Fitting an antibody Fv to a THAP4-like beta-barrel

How does a binder cover a surface where aromatic rings lie among acidic and basic side chains? Burying a ring can pay, but burying a charge without a partner usually costs. That is the problem posed by this THAP4-like heme-binding beta-barrel domain-containing protein from the Telluria group. All structures and outcomes here are computed, and none is measured.

Target: MFSLDDFAQLQFLEGRWKGVAPYGKEFFEEYTRPEPAVFQSHRFPDSAFTGHTDGATISLKDGEVISQWGEYTWKASSIGADSAAFEPVNAPSQFVWRRVDDATLEARQHWTADGKAQEFTLQLTKLN

Starting binder: VH: EVQLVESGGGLVQPGGSLRLSCAASGFSSRFFYNTWVRQAPGKGLEWVSVIDTDGDTNYADSVKGRFTISRHNSKNTLFLQMNSLRAEDTAVYYCARWWIFGPDPVWGQGTTVTVSS VL: DIQMTQSPSSLSASVGDRVTITCRASQSINNYLNWYQQKPGKAPKLLIFATDKLATGAPSRFSGSGSGTDFTLTISSLQPEDFATYYCQQITSDGRMTFGQGTKLEIK

This is the structural model for those sequences.
Amino acid sequence: MFSLDDFAQLQFLEGRWKGVAPYGKEFFEEYTRPEPAVFQSHRFPDSAFTGHTDGATISLKDGEVISQWGEYTWKASSIGADSAAFEPVNAPSQFVWRRVDDATLEARQHWTADGKAQEFTLQLTKLN
Amino acid sequence: EVQLVESGGGLVQPGGSLRLSCAASGFSSRFFYNTWVRQAPGKGLEWVSVIDTDGDTNYADSVKGRFTISRHNSKNTLFLQMNSLRAEDTAVYYCARWWIFGPDPVWGQGTTVTVSS
Amino acid sequence: DIQMTQSPSSLSASVGDRVTITCRASQSINNYLNWYQQKPGKAPKLLIFATDKLATGAPSRFSGSGSGTDFTLTISSLQPEDFATYYCQQITSDGRMTFGQGTKLEIK
Repeated sequence: MFSLDDFAQLQFLEGRWKGVAPYGKEFFEEYTRPEPAVFQSHRFPDSAFTGHTDGATISLKDGEVISQWGEYTWKASSIGADSAAFEPVNAPSQFVWRRVDDATLEARQHWTADGKAQEFTLQLTKLN
Repeated sequence: EVQLVESGGGLVQPGGSLRLSCAASGFSSRFFYNTWVRQAPGKGLEWVSVIDTDGDTNYADSVKGRFTISRHNSKNTLFLQMNSLRAEDTAVYYCARWWIFGPDPVWGQGTTVTVSS
Repeated sequence: DIQMTQSPSSLSASVGDRVTITCRASQSINNYLNWYQQKPGKAPKLLIFATDKLATGAPSRFSGSGSGTDFTLTISSLQPEDFATYYCQQITSDGRMTFGQGTKLEIK
């Protein structure tokens, strides 16, 4: 079970980020904390950060932390000051955030195919 | 589970028009890259068009200027407007979509377009 | 546009054989090279994602490798359900895609 203090550690996600999609296309993402028990992401087409297209909501309720993006849901299994792991409830892969340093965030995906572990990682760079 | 269902195929004369639809069950299309891919009888797969989550579009040179991809996010539906159809556009048309965070693209089962006089 | 050329265009093999299919790009590409299996009358099925990542639901006898212009799909021990047509696919940063012409794998 996660406390509000545990949940607040997700503050390592806050800020404006630039990522590169798997095909090489740049994308822009902002994490904010609109309420003490909610983190919200929004995706933007460019660095003006206007007119978002989608986003995920991460919320704490009854000691559980749930991330929801569209119809996909994850449940947090660990939350720390520089990383968080989310297990799929209705989603194709585990999703792990890792803050590598002050300017760098990794979004890692893990899944299993025929008993073999698979991994794919996206790197996001913080913008000022 | 997500399923994609194409519709709108049929027989049409050269120079005619068709509008293909791709409906996703259980889910909004705004969270996906959405594509059309076609396969002429006895031939391989050919990419036709893409619309990304930002609404940016791209087209194969063979259809550019004649085909328009679009989506209706609240209805979870992808469209392909096909104008000035030619015999070489005859194919099974598949829609497919891709989660930018997942390894699992989803494909429809296809709808057949036949362009013949 | 980037052209993708597969070799061979068709292949006969027996159950248990090791099979290799290659895909060559007309210019250097990133490692976003995918492999699909397609059976008659069916939609394509993803086997390999981003050169060497095994897709969910794909058997581990399938593997991929390569970089630059040359990419390979390998089936370590052919099974009866593997007789199909295989396609490679590349995607550029602007979302344009190209498939190889296909490799038909038939039972010997």

Numbering runs sequentially along each chain. Binder residues are marked VH or VL, and each step mutates the current lead, initially the starting binder.

1. Problem: What is the predicted binding outcome of VH I100→S + D104→E? Solution: A large reduction. In CDR-H3, I100 grazes target P22 and R43, while serine grazes only R43. Position 104 loses its faint touch on target P92, and VL K53 and L54 lose contacts with target W111. The small local changes hardly explain so large a fall.

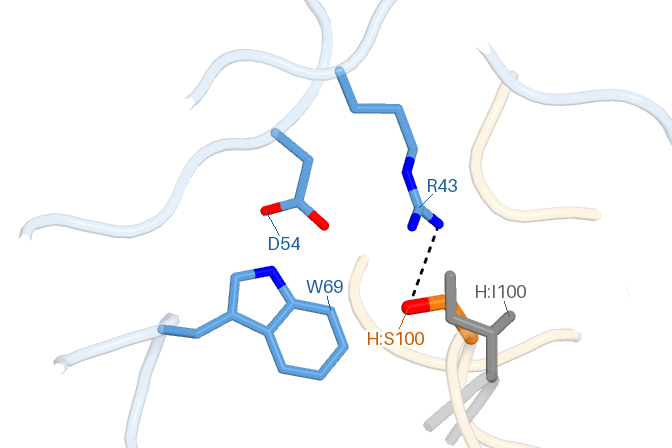
VH I100→S near target R43, D54 and W69, with the old side chain gray, the new one orange and target residues blue. In every panel, a dashed line is a polar contact in that particular model; a bond that most other predictions lack is treated as absent in the text.

2. Problem: Characterise the modelled effect of VH F101→L + VL L54→E on binding. Solution: Strongly unfavourable. VH F101 rests against target R43 and L122, and the VL L54 backbone hydrogen-bonds to target W111 and Q118. The variant cannot be placed reliably, so there are no new contacts to interpret.

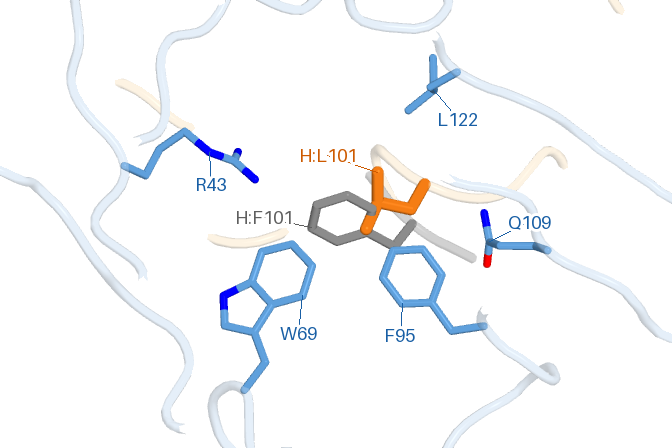
VH F101→L with target R43, Q109 and L122.

3. Problem: Is VH W99→H + VL T51→A predicted to weaken or strengthen the association? Solution: It weakens it greatly. The tryptophan lies against target W69 and Y72, whereas histidine only skims Y72. VL position 51 has no lasting contact either way, so lost aromatic packing is a plausible cause.

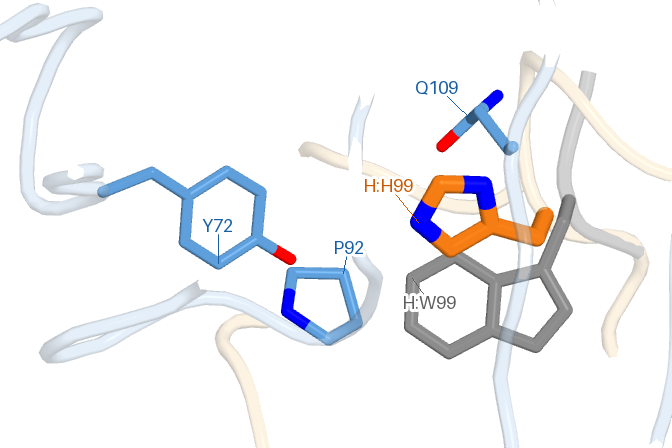
VH W99→H near target Y72, P92 and Q109, with the old binder laid onto the new pose.

4. Problem: What is the computed binding consequence of VH F31→Y + VL D52→R? Solution: None. In CDR-H1, F31 contacts target D54, W69 and G70; tyrosine hydrogen-bonds to the backbone of target W69 and E71. VL R52 finds no partner. The binder shifts, and VH D54 and D56 lose salt bridges to target K25, so gains and losses may cancel. The lead stays.

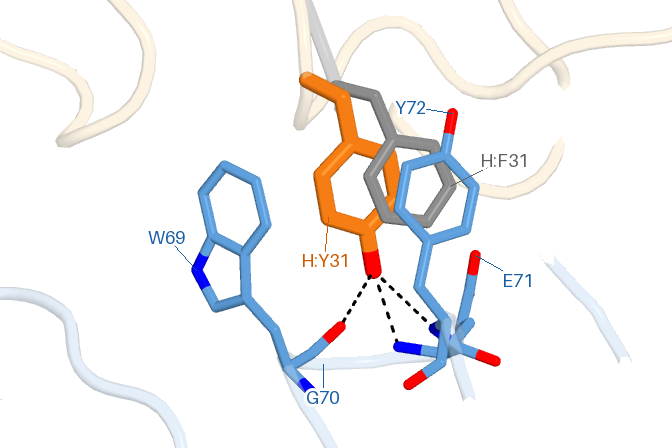
VH F31→Y with target W69, G70, E71 and Y72, the old binder laid onto the new pose.

5. Problem: How does VH F31→W + F101→D affect the predicted bound state? Solution: It is greatly destabilised. The binder moves, and VH W31 leaves the target W69 patch for R43 and F44. VH D101 forms a salt bridge with target R43 but gives up L122. The new charge pair apparently cannot repay the disturbed packing.

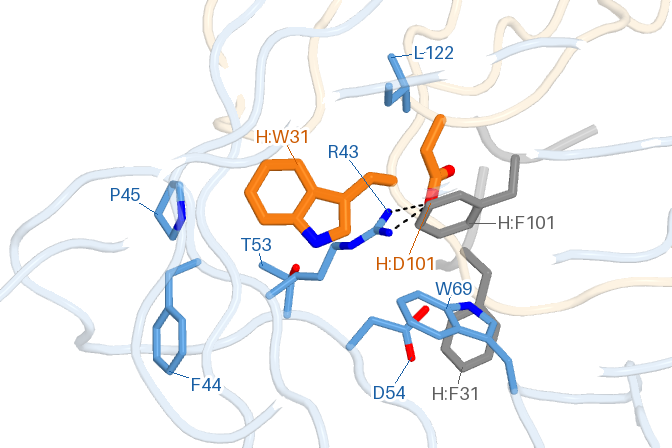
VH F31→W + F101→D with target R43, F44, W69 and L122.

6. Problem: What binding outcome is expected from VL Y32→T + S93→T? Solution: A reduction. VL Y32 sits against target P22 and Y23, which threonine only brushes. VL T93 still meets target G24 but lacks serine's backbone hydrogen bond to target Y23. Either loss could loosen the hold on this loop.

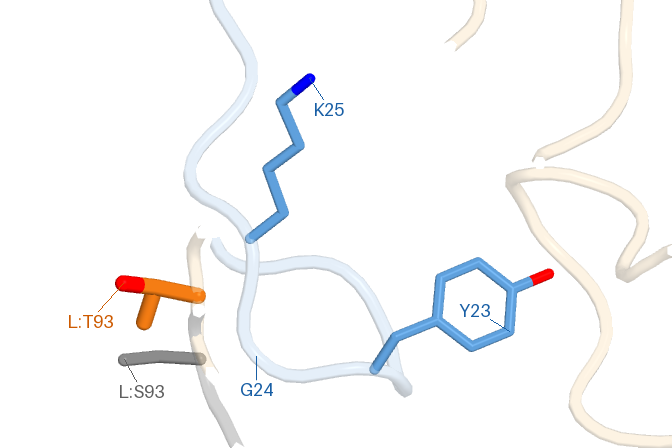
VL S93→T with target Y23, G24 and K25.

7. Problem: Characterise the predicted effect of VH W99→E + VL A50→P. Solution: Binding suffers badly. The original residues meet aromatics, W99 at target W69 and Y72, and A50 at target F120. No trustworthy pose emerges for the variant, so blaming an acid among rings or a constrained backbone remains guesswork.

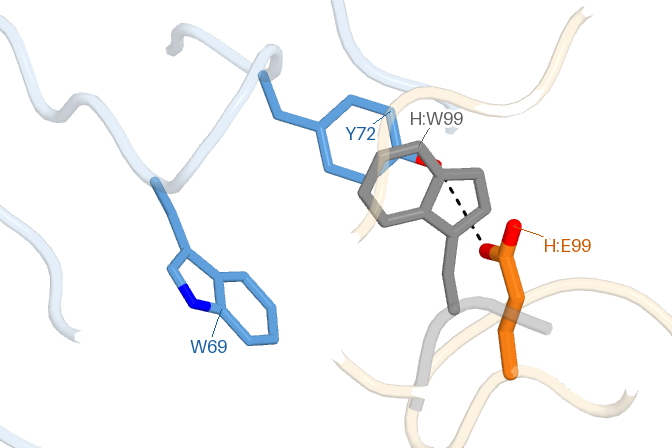
VH W99→E with target W69 and Y72.

8. Problem: Does VH W99→R + I100→Y weaken or strengthen the modelled association? Solution: It strengthens it, and becomes the current lead. Arginine lets go of target W69 but keeps Y72, so position 99 need not be aromatic. Where isoleucine hardly reached the target, tyrosine lies against its F27 and R43 and hydrogen-bonds to its E29. Filling that space probably helps, though the mutations are not separated.

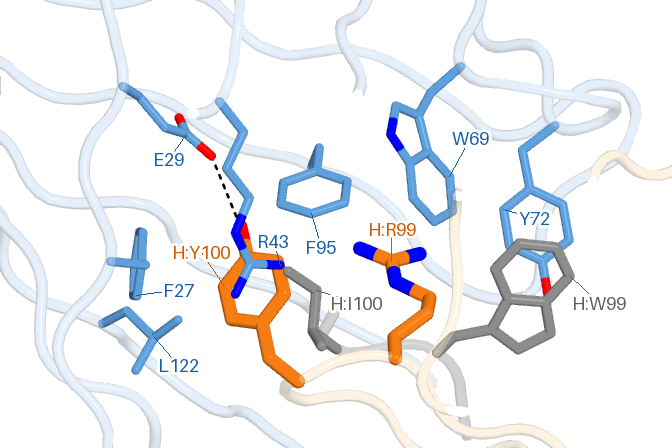
VH W99→R + I100→Y with target F27, E29, R43, W69 and Y72.

9. Problem: What does VH T53→D + D54→Y do to predicted binding? Solution: Decline. In CDR-H2, position 53 switches its hydrogen bond from target R43 to target T53. VH Y54 spreads over target F44, P45 and T53 but cannot keep the aspartate's salt bridge to target K25. The charge may be worth more than the added surface.

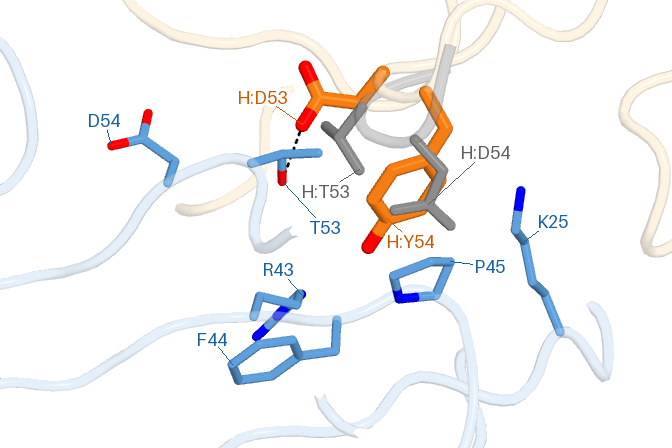
VH T53→D + D54→Y with target K25, R43, F44, P45 and T53.

10. Problem: What is the impact of VH D54→G on the computed bound state? Solution: It is destabilised. Glycine loses the salt bridge to target K25 and most of the contact with target P45, while VH T53 loses its hydrogen bond to target R43. This single mutation shows that the aspartate matters, probably through its charge, though glycine also makes a loop more flexible.

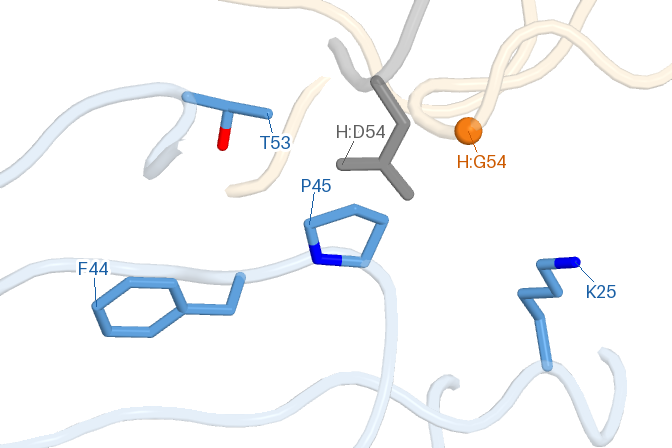
VH D54→G with target K25, F44, P45 and T53.

11. Problem: What is the predicted binding outcome of VL Y32→W + F49→S? Solution: A large reduction. Tryptophan keeps target P22 and Y23 and adds F120. Serine, however, abandons the framework phenylalanine's contacts with target W111 and F120, and the binder shifts. That vacancy is a likely cause, although the bulkier W32 may contribute.

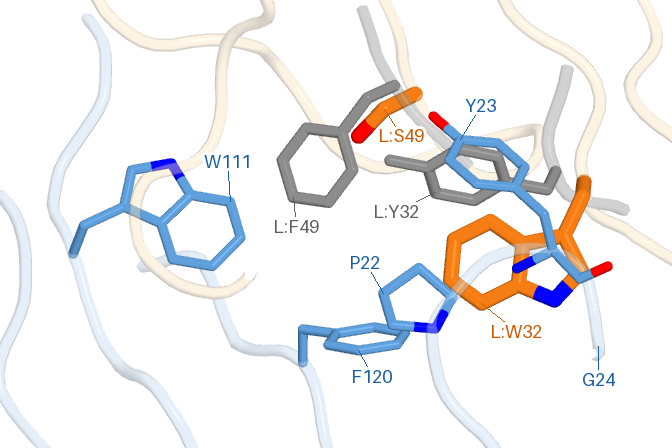
VL Y32→W + F49→S with target P22, Y23, W111 and F120.

12. Problem: Characterise the expected effect of VH F31→H on binding. Solution: Favourable, so it is carried forward. In the current lead, F31 no longer has a stable contact. Histidine settles against target W69 and G70 and hydrogen-bonds to target D54, suggesting that a compact polar ring suits this mixed patch. The gain comes despite VH Y100 losing its hydrogen bond to target E29.

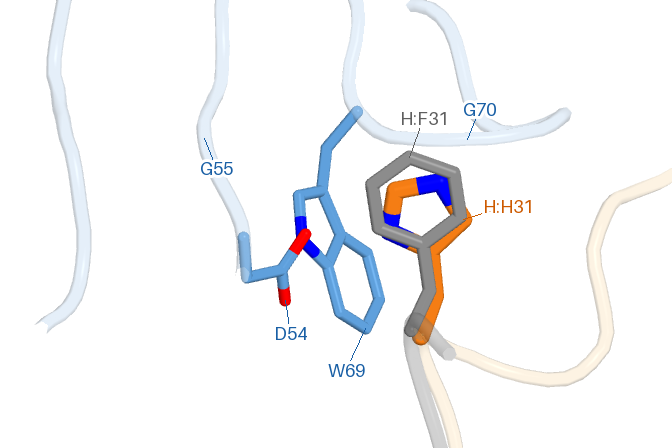
VH F31→H with target D54, W69 and G70.

13. Problem: Is VH Y33→D + T53→I predicted to weaken or strengthen the association? Solution: It strengthens it, giving a new lead. VH D33 keeps a hydrogen bond to target Y23 without the ring contact, and VH I53 leans on target R43, which threonine now only grazes. VH D54 gains a salt bridge to that arginine, perhaps offsetting the close approach of the like-charged VH R99. Neither mutation can claim the credit alone.

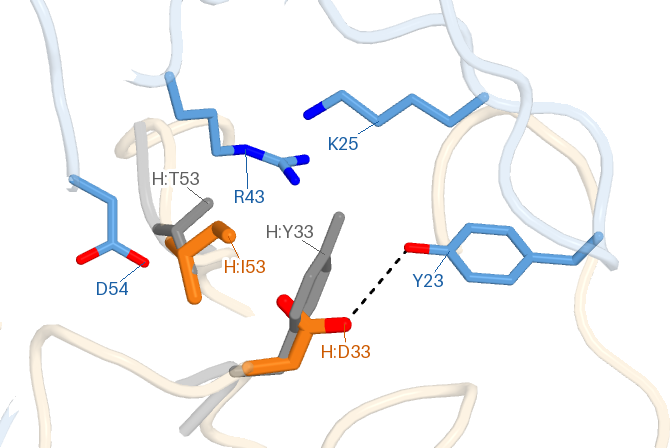
VH Y33→D + T53→I with target Y23, K25 and R43.

14. Problem: What is the modelled binding consequence of VL L54→R? Solution: None. Arginine preserves the backbone hydrogen bonds to target W111 and Q118 and the packing against A113 and Q118. An extra hydrogen bond to the target A113 backbone brings no clear benefit, so leucine stays.

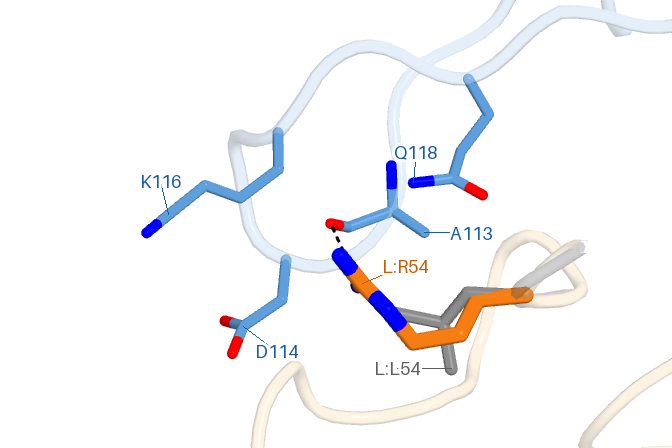
VL L54→R with target A113, D114, K116 and Q118.

15. Problem: How does VH D104→S + VL S93→Y affect the predicted bound state? Solution: It is essentially unaltered, and the lead stands. VH S104 drops the aspartate's contact with target P92. VL Y93 keeps both the contact with target G24 and the backbone hydrogen bond to target Y23, an interaction that needs no serine hydroxyl.

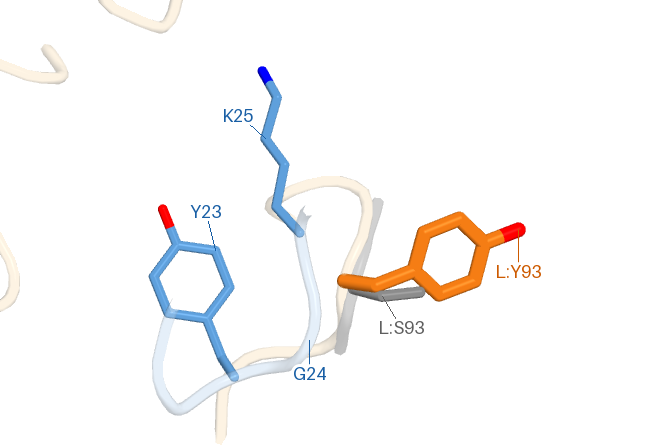
VL S93→Y with target Y23, G24 and K25.

16. Problem: What is the computed binding outcome of VH D54→Q + VL T56→P? Solution: A reduction. Glutamine hydrogen-bonds to the target F44 backbone but forfeits the salt bridges to target K25 and R43, and VH R99 loses its own to target D54. VL P56 meets target W111 more fully than threonine does. As in steps 9 and 10, losing the negative charge is a plausible cause.

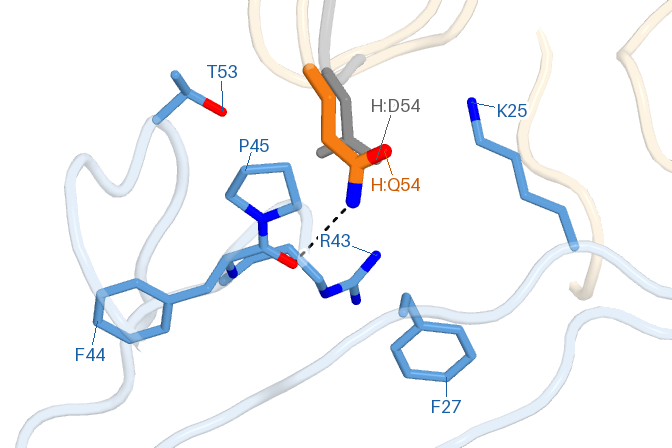
VH D54→Q with target K25, R43, F44 and P45.

17. Problem: Characterise the predicted effect of VH F27→L + Y100→F. Solution: Neutral, so the lead is retained. VH L27 trades a faint touch on target E71 for contact with Y72. Phenylalanine covers the same target residues as VH Y100, namely A21, P22, Y23, F27 and L122, suggesting that the ring matters more than the hydroxyl.

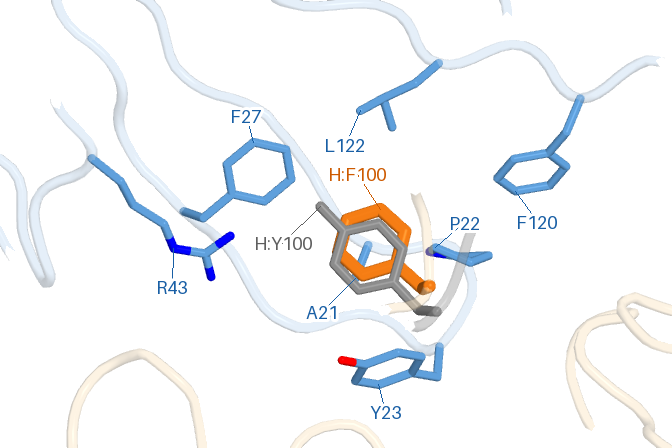
VH Y100→F with target A21, P22, Y23, F27 and L122.

The best design is the lead from step 13, carrying VH F31→H + Y33→D + T53→I + W99→R + I100→Y. Its modelled interface is confident, and it is predicted to bind far better than the starting binder.

Final binder: VH: EVQLVESGGGLVQPGGSLRLSCAASGFSSRHFDNTWVRQAPGKGLEWVSVIDIDGDTNYADSVKGRFTISRHNSKNTLFLQMNSLRAEDTAVYYCARWRYFGPDPVWGQGTTVTVSS VL: DIQMTQSPSSLSASVGDRVTITCRASQSINNYLNWYQQKPGKAPKLLIFATDKLATGAPSRFSGSGSGTDFTLTISSLQPEDFATYYCQQITSDGRMTFGQGTKLEIK

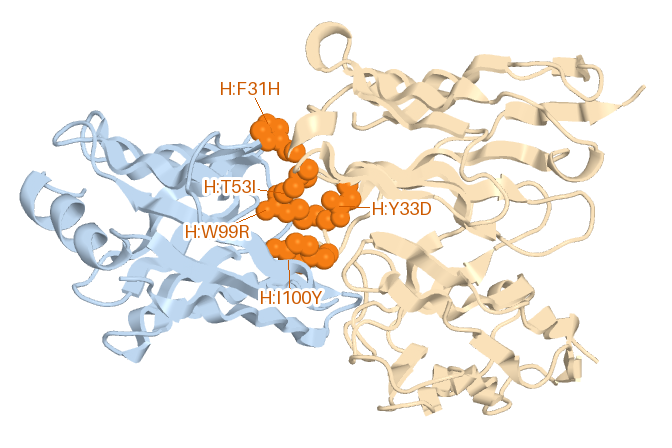
The final complex, with the target pale blue, the binder pale orange and side chains that differ from the start as orange spheres.

What, then, does this target want? The predictions favour an acidic CDR-H2 facing target K25 and R43, especially aspartate at VH 54, with VH D52 and D56 alongside. They favour an aromatic ring at VH 100 over the patch around target F27, and histidine at VH 31 between target D54 and W69. VH R99 pairs with target D54, VH I53 covers target R43, and VH D33 hydrogen-bonds to target Y23, though each arrives with a second mutation.

The favoured designs also keep VL Y32 against target P22 and Y23, VL F49 against target W111, and VH F101 against target Q109 and F120. VL 54 and 93 bond through their backbones and tolerate some side-chain change. The predictions argue against removing the charge at VH 54 and, less firmly because the mutations are paired, against replacing the rings at VH 101, VL 32 or VL 49 with smaller side chains.